Biochemist: The target is adenosine 5'-monophosphoramidase hnt1 from Schizosaccharomyces pombe: MSCIFCKIVKGDIPCVKLAETALSLAFLDIAPTSKGHALVIPKEHAAKMHELSDESCADILPLVKKVTKAIGPENYNVLQNNGRIAHQFVDHVHFHIIPKPNEEYGLGVGWPSYPISPEEIKALGEEISSKIK

The starting binder is an antibody Fv, numbered sequentially along each chain: VH: QVQLVQSGAEVKKPGSSVKVSCKASGGSFRNSIISWVRQAPGQGLEYLGYIIVNFDKTNYNEKFKGRVTITADKSTSTAYMELSSLRSEDTAVYYCAREPRPISFFSGSDMVWGQGTMVTVSS VL: DVVMTQSPLSLPVTLGQPASISCRSSQSLLYAGVMDELNWFQQRPGQSPRRLIYKVSYRASGVPDRFSGSGSGTDFTLKISRVEAEDVGVYYCMQDVQLPYTFGQGTKLEIK

The two are predicted to dock like this:
Amino acid sequence: MSCIFCKIVKGDIPCVKLAETALSLAFLDIAPTSKGHALVIPKEHAAKMHELSDESCADILPLVKKVTKAIGPENYNVLQNNGRIAHQFVDHVHFHIIPKPNEEYGLGVGWPSYPISPEEIKALGEEISSKIK
Amino acid sequence: QVQLVQSGAEVKKPGSSVKVSCKASGGSFRNSIISWVRQAPGQGLEYLGYIIVNFDKTNYNEKFKGRVTITADKSTSTAYMELSSLRSEDTAVYYCAREPRPISFFSGSDMVWGQGTMVTVSS
Amino acid sequence: DVVMTQSPLSLPVTLGQPASISCRSSQSLLYAGVMDELNWFQQRPGQSPRRLIYKVSYRASGVPDRFSGSGSGTDFTLKISRVEAEDVGVYYCMQDVQLPYTFGQGTKLEIK
Repeated sequence: MSCIFCKIVKGDIPCVKLAETALSLAFLDIAPTSKGHALVIPKEHAAKMHELSDESCADILPLVKKVTKAIGPENYNVLQNNGRIAHQFVDHVHFHIIPKPNEEYGLGVGWPSYPISPEEIKALGEEISSKIK
Repeated sequence: QVQLVQSGAEVKKPGSSVKVSCKASGGSFRNSIISWVRQAPGQGLEYLGYIIVNFDKTNYNEKFKGRVTITADKSTSTAYMELSSLRSEDTAVYYCAREPRPISFFSGSDMVWGQGTMVTVSS
Repeated sequence: DVVMTQSPLSLPVTLGQPASISCRSSQSLLYAGVMDELNWFQQRPGQSPRRLIYKVSYRASGVPDRFSGSGSGTDFTLKISRVEAEDVGVYYCMQDVQLPYTFGQGTKLEIK
């Protein structure tokens, strides 16, 4: 199975590179949602963030921060999706940096509220926290 | 679940205009690209144009520029396609299709189609 | 305009057997050296089209994995690994790299 981001890391497919560490690569999106829309990916191939090694995870956000500062947006989103229904269509972890310069460009918003009571939230919190190791 | 419901069949005389509606339910209409495609009887598919709803930004197939107008009404979640100066060759089923605006070049999106609207142009 | 040419135009297939449809474009569909912008649509009799494949090989939601796409540049293929009765219909390739977006002439798949 060939991964387009692995090919970009290897240099088999071109990209507009912004920065690179031993573990991560940053480059521009070529169909951006706003000017300066960038991607930061681990060189390690993992489909979802929780499958990525701790070492690779720890390297990514400092690079996201450096790249964001270089792009220089006042307002922006950092977005990382896991799974097809959550809008991940390449099965290789990638973080978007998406500037929000105005209402016209950048990520839009619009999602329903989930119906849940305060009592259900408390019970859910106890269940989840009991599983954190 | 996203659904698109189009207006009913129309019979028109040459030289007149038709306006087909496409009402969306479910999903975010504002974050949509609405495309219009037609299919003459027994023929293939022909792309007319699209609108990016949130920006009211349209692009048209140049073959139809000047005759086709695509609009959207955010308050009713309805897109429209109007075709003027109708000819017998414009007899076709007209489809609308919706997809969310992709976030990235590396994104996909799910496309949903309306049921189609038959427009018959005859004298 | 980018001309999209499909072959065959008519494809009778025995139920349970594989099917293959070719699509050729008059120009490269490769965007920025990265990916080809080629789609496949299915139109069952009396129904609206639906997208099966985008960017050559990515299946749309709910599309069975017996459908696969391949190709690059100007030559593309849709394959059905095992044809089922519900696969009867017309299949269209479409490019969305250059306006106006254009479709192939269609391939009618029938069970013989």

Where do they meet?

Structural biologist: All structures and binding effects here are computed, not measured. In CDR-H3, heavy-chain F106 sits in a hydrophobic patch formed by the target's helical I4, F5 and I8 and strand residues F27 and L39. Heavy-chain I103, S104 and F105 supply hydrogen bonds to target T33 or D29, while CDR-L1 covers target I4, I13 and I30.

Biochemist: The first round changes heavy-chain S to M at position 107. Is that the better binder?

Structural biologist: No, it is predicted to be probably worse. Serine only grazes target F89, whereas methionine lies against target H87 and F89. Hydrogen bonds rearrange elsewhere, and heavy-chain I103 loses its backbone bond to target T33, so the longer side chain may displace the loop. Serine stays.

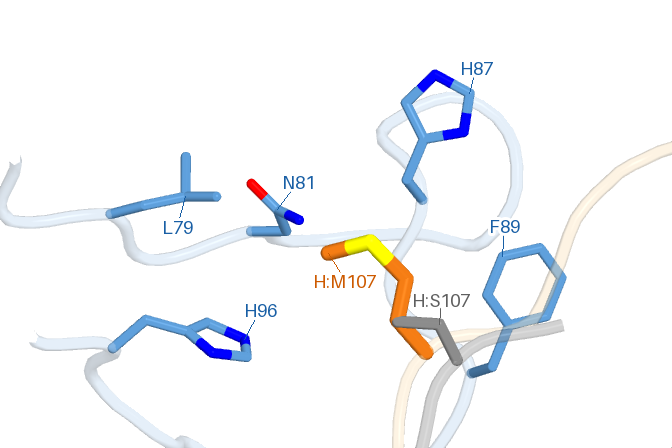
Heavy-chain S to M at position 107, with the old side chain gray, the new one orange, and target residues including H87 and F89 blue. Throughout, dashed lines are the polar contacts of just the one model drawn; only those that persist from model to model count as bonds in the text.

Biochemist: Rank heavy-chain F to P at position 55 against the best design so far.

Structural biologist: The variant is predicted to bind more strongly, and proline is carried forward. Both residues touch target E104 from CDR-H2, and light-chain Y31 loses a hydrogen bond, so contacts don't explain the gain. Proline may favor a useful loop shape.

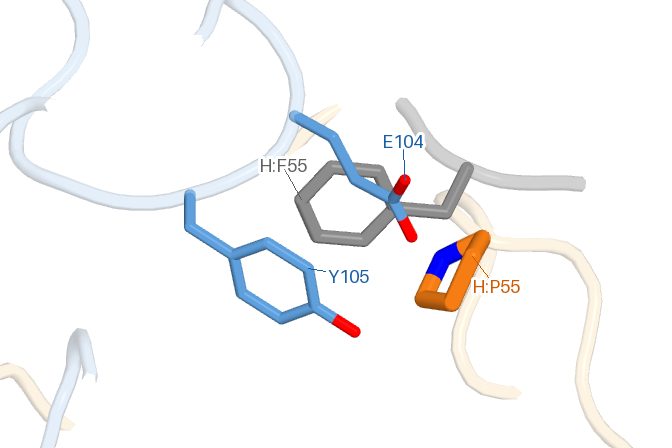
Heavy-chain F to P at position 55, beside target E104 and Y105.

Biochemist: What is the net effect of light-chain M to L at position 35?

Structural biologist: None is predicted, so methionine stays. Either hydrophobic side chain reaches target I4, and hydrogen bonds gained elsewhere bring no evident benefit.

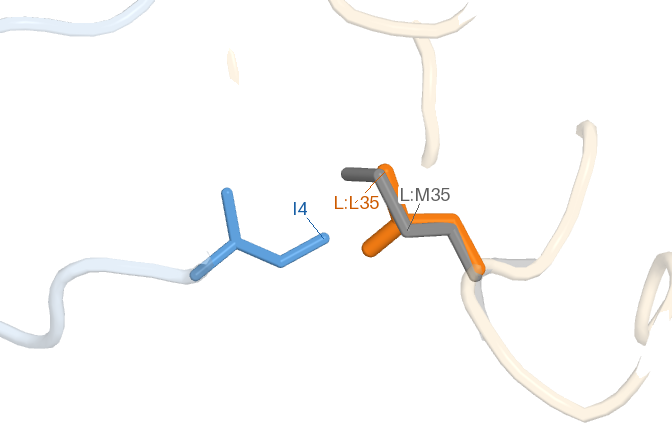
Light-chain M to L at position 35, beside target I4.

Biochemist: Say whether heavy-chain F to L at position 105, with light-chain A to D at position 60, raises binding.

Structural biologist: It doesn't; predicted binding falls sharply, and both are dropped. Leucine keeps the backbone bond to target D29 and contact with target I30 but loses target A31. Neighboring heavy-chain F106 slips off target I8 and F27. Aspartate, like alanine, hardly reaches target R84. That points toward the missing ring, though the edits aren't separated.

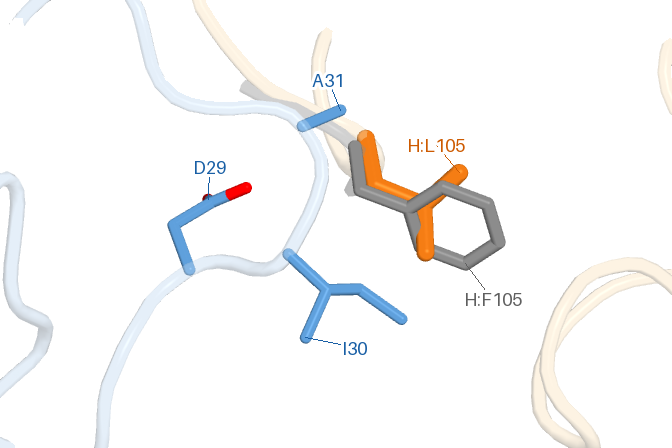
Heavy-chain F to L at position 105, beside target D29, I30 and A31.

Biochemist: Does heavy-chain F to L at position 106 make a better binder?

Structural biologist: No, it is predicted worse. Leucine keeps target I4 and F5 and picks up target V90, but gives up target I8, F27 and L39. The broad phenyl ring seems to fill this patch better, and it stays.

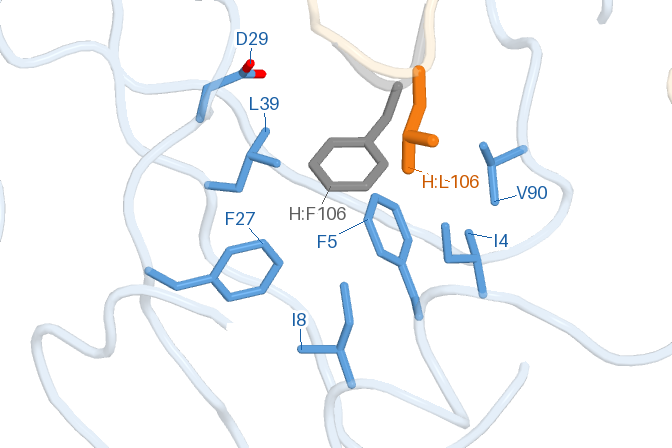
Heavy-chain F to L at position 106, among target I4, F5, I8, F27, L39 and V90.

Biochemist: Which binds more strongly, light-chain V to K at position 34 or the best design so far?

Structural biologist: The best design so far, by a wide predicted margin. Valine rests on target I13 and I30, while the lysine variant cannot be placed reliably. A charge is plausibly unwelcome between two isoleucines, so valine remains.

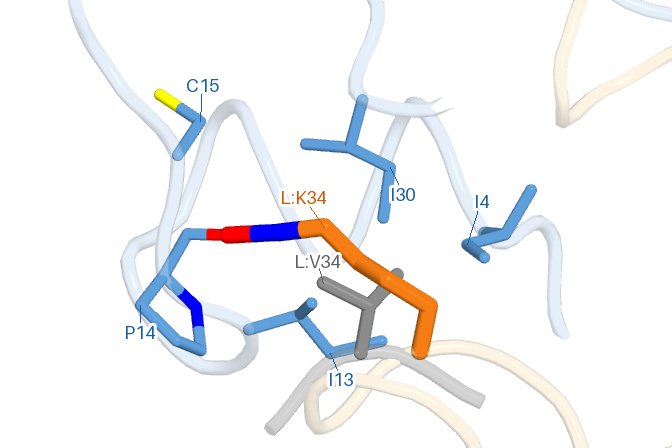
Light-chain V to K at position 34, near target I13 and I30.

Biochemist: What is the net effect of heavy-chain I to S at position 103 with heavy-chain D to W at position 110?

Structural biologist: A large predicted loss, so neither is kept. Isoleucine touches target L107 and bonds through its backbone to target T33; aspartate skims target R84. The variant has no dependable modelled arrangement. Lost hydrophobic surface, lost charge or added bulk could each be responsible.

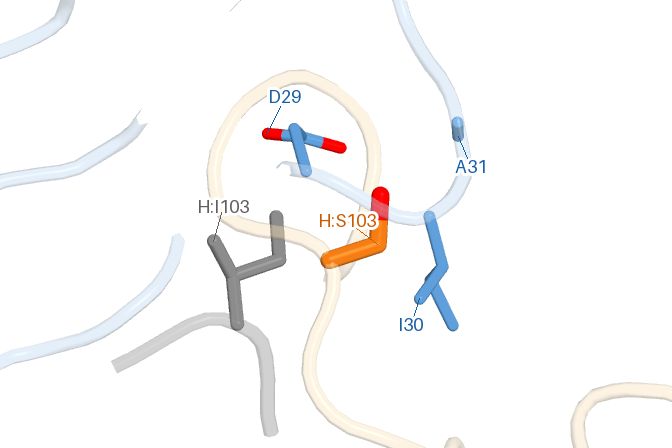
Heavy-chain I to S at position 103, with the old binder overlaid on the new pose, near target D29, I30 and A31.

Biochemist: Does heavy-chain F to Y at position 105, with light-chain A to L at position 32, raise binding?

Structural biologist: It does in the predictions, and both are carried forward. Tyrosine preserves phenylalanine's contacts with target D29, I30 and A31. Alanine only brushes target P14 and I30, whereas leucine settles against that isoleucine. This round alone cannot divide the credit.

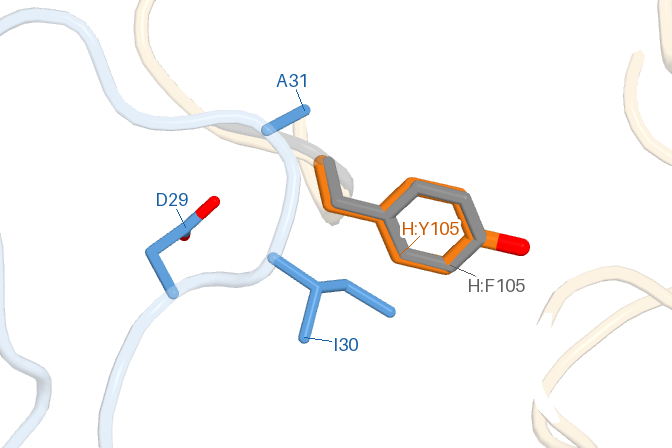
Heavy-chain F to Y at position 105, beside target D29, I30 and A31.

Biochemist: Is the variant with heavy-chain G to W at position 108 better?

Structural biologist: Yes, predicted slightly better, and it is kept. Glycine scarcely meets target F89; now tryptophan and heavy-chain S107 both lie against it. Covering that aromatic ring may help, perhaps offset by heavy-chain I103 leaving target L79.

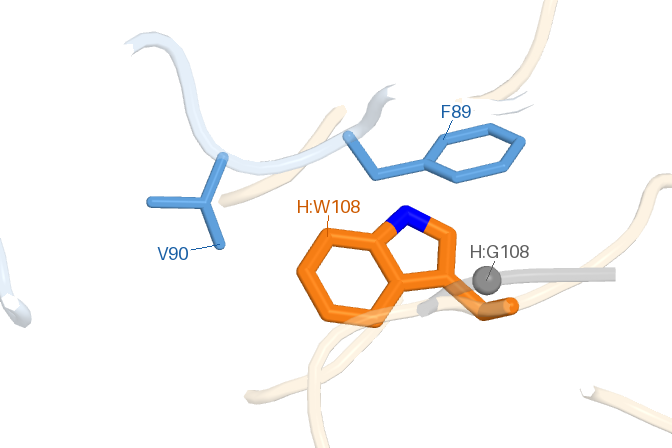
Heavy-chain G to W at position 108, beside target F89 and V90.

Biochemist: Rank heavy-chain Y to L at position 105, with light-chain A to D at position 60, against the best design so far.

Structural biologist: The best design so far is predicted far stronger and stands. Its tyrosine covers target I30 and A31, while the variant finds no trustworthy placement. This echoes the earlier leucine and aspartate pairing, again without isolating either.

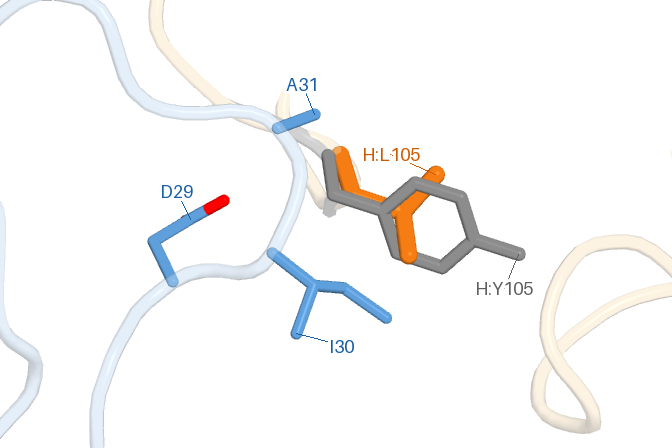
Heavy-chain Y to L at position 105, near target D29, I30 and A31.

Biochemist: What comes of heavy-chain F to V at position 106 with heavy-chain S to N at position 107?

Structural biologist: A large net loss in predicted binding; both are discarded. Valine reaches only target F5 and V90, abandoning most of the hydrophobic patch. Asparagine keeps target F89 and bonds to the backbone of target H87. New polar contacts also form elsewhere, though the bond to target T33 goes. They apparently cannot replace the ring's packing.

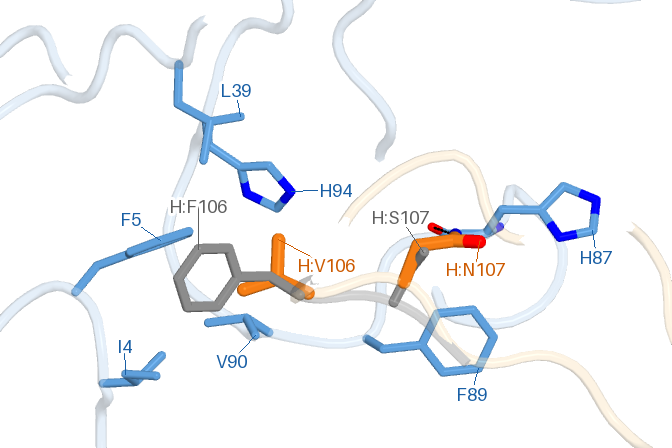
Heavy-chain F to V at position 106 and S to N at position 107, near target F5, H87, F89 and V90.

Biochemist: Say whether light-chain A to Y at position 60 raises binding.

Structural biologist: It doesn't; predicted binding is flat. This CDR-L2 alanine is at the fringe, near target R84, and tyrosine finds no lasting contact. Alanine stays.

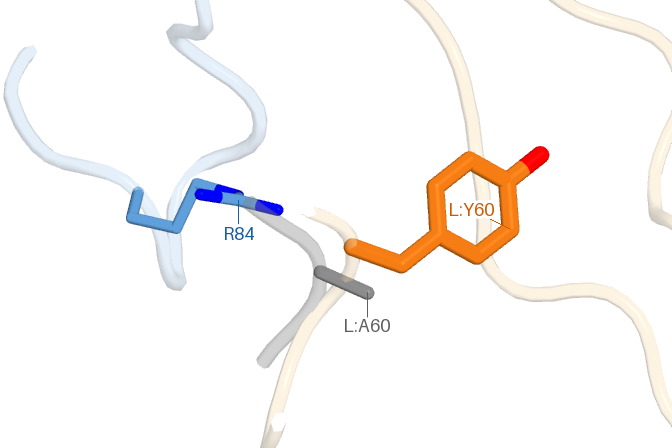
Light-chain A to Y at position 60, near target R84.

Biochemist: Is heavy-chain N to I at position 54, with heavy-chain Y to F at position 105, an improvement?

Structural biologist: No, it is probably worse in the predictions, and neither is kept. Isoleucine meets target E104 more fully than asparagine does, but cannot complement its charge. Phenylalanine retains tyrosine's contacts, while heavy-chain S107 leaves target F89. Either edit could contribute.

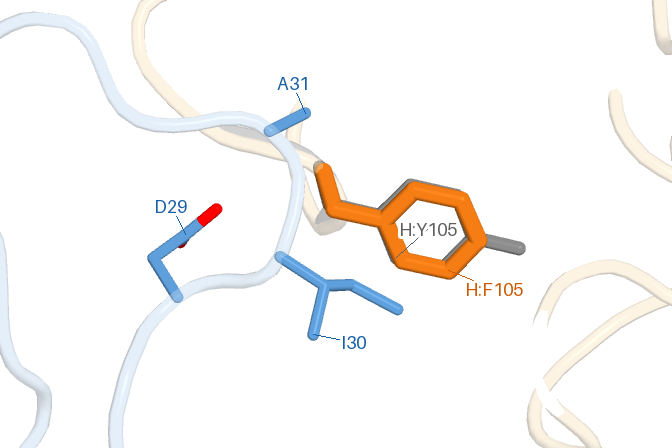
Heavy-chain Y to F at position 105, beside target D29, I30 and A31.

Biochemist: How does light-chain Y to M at position 31 rank?

Structural biologist: The best design so far probably has the stronger predicted binding, so tyrosine stays. Its ring rests on target I30, whereas methionine makes no persistent contact. A flat ring may cover that side chain better than a flexible one can.

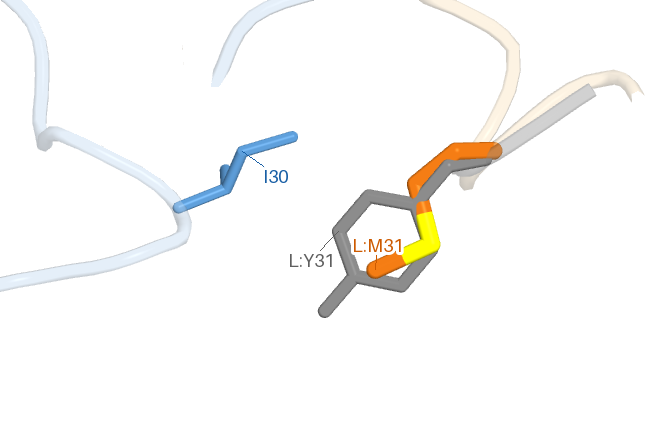
Light-chain Y to M at position 31, beside target I30.

Biochemist: What is the net effect of heavy-chain Y to F at position 105 alone?

Structural biologist: A predicted loss, which isolates a benefit from tyrosine's hydroxyl. Both rings make the same direct contacts, so those don't explain it. Heavy-chain F106 loses target F27, and heavy-chain I103 trades target L107 for H96, suggesting a subtle change in loop seating. Tyrosine remains.

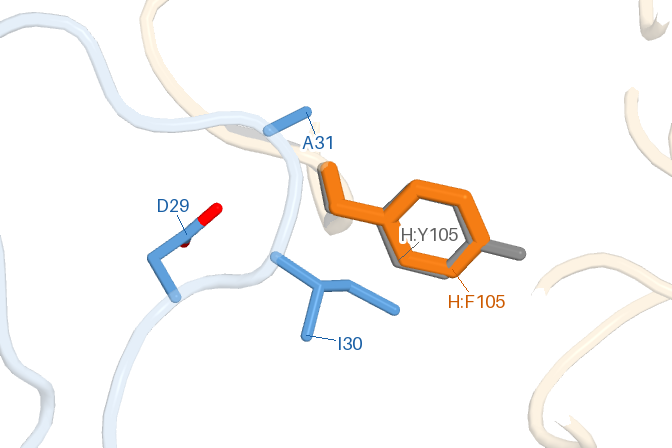
Heavy-chain Y to F at position 105, with target D29, I30 and A31.

Biochemist: Does heavy-chain W to G at position 108, with light-chain Y to F at position 31, raise binding?

Structural biologist: It doesn't; modelled binding is level, and neither is adopted. Packing against target F89 recedes, while phenylalanine takes over tyrosine's contact with target I30. Tryptophan's contribution may simply be small, or phenylalanine may compensate.

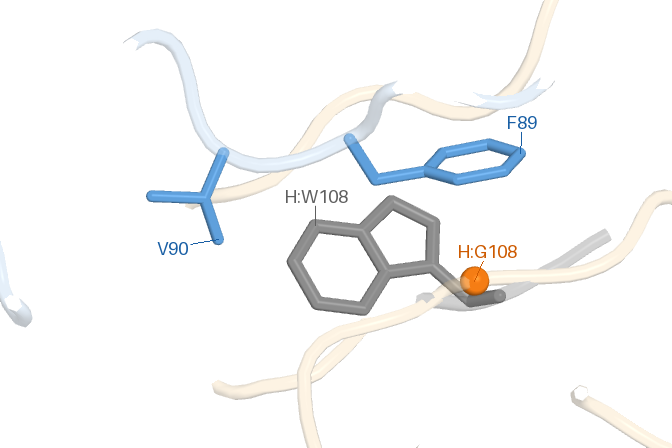
Heavy-chain W to G at position 108, beside target F89 and V90.

Biochemist: Does light-chain V to I at position 34 give the better binder?

Structural biologist: No, it is predicted comparable, so valine stays. Isoleucine keeps target I13 and I30, although light-chain L32 loses target I30 and heavy-chain P55 loses target E104. A slightly larger hydrophobic residue seems tolerated.

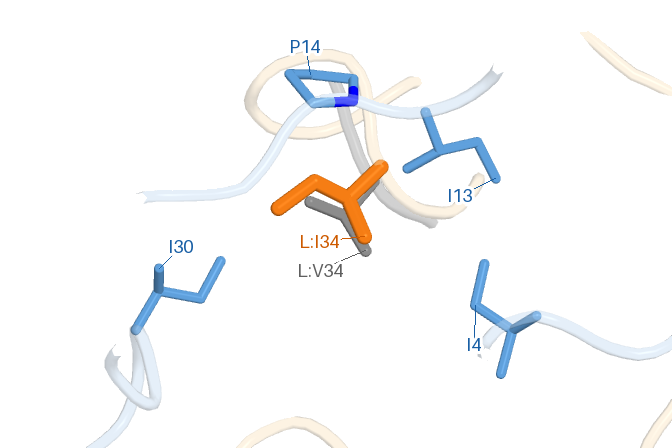
Light-chain V to I at position 34, near target I13 and I30.

Biochemist: Which design is best overall?

Structural biologist: The one carrying heavy-chain P55, Y105 and W108 with light-chain L32, predicted to bind far better than the start: VH: QVQLVQSGAEVKKPGSSVKVSCKASGGSFRNSIISWVRQAPGQGLEYLGYIIVNPDKTNYNEKFKGRVTITADKSTSTAYMELSSLRSEDTAVYYCAREPRPISYFSWSDMVWGQGTMVTVSS VL: DVVMTQSPLSLPVTLGQPASISCRSSQSLLYLGVMDELNWFQQRPGQSPRRLIYKVSYRASGVPDRFSGSGSGTDFTLKISRVEAEDVGVYYCMQDVQLPYTFGQGTKLEIK

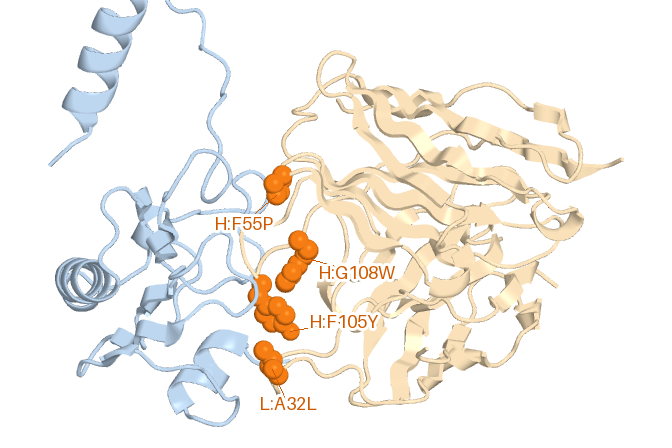
The final complex, with the target pale blue, the binder pale orange and side chains differing from the start as orange spheres.

Biochemist: What does this target want from a binder?

Structural biologist: The predictions favor an aromatic CDR-H3 tip: heavy-chain F106 filling the patch of target I4, F5, I8, F27 and L39, and heavy-chain Y105 over target I30 and A31. Around it, heavy-chain I103 and S104 hydrogen-bond to target T33 and D29 respectively, and heavy-chain D110 forms a salt bridge with target R84.

They also favor proline at heavy-chain 55 and, slightly, tryptophan at heavy-chain 108 against target F89. On the light chain, they favor a compact hydrophobic residue at 34 and probably a ring at 31. Light-chain L32 fits against target I30, though its own contribution is unresolved.

They argue against smaller aliphatic residues at heavy-chain 106, lysine at light-chain 34 and probably methionine at heavy-chain 107. Two pairings also fare badly: heavy-chain L105 with light-chain D60, and heavy-chain S103 with heavy-chain W110. In these models, extra hydrogen bonds at the edge don't make up for lost packing at the center.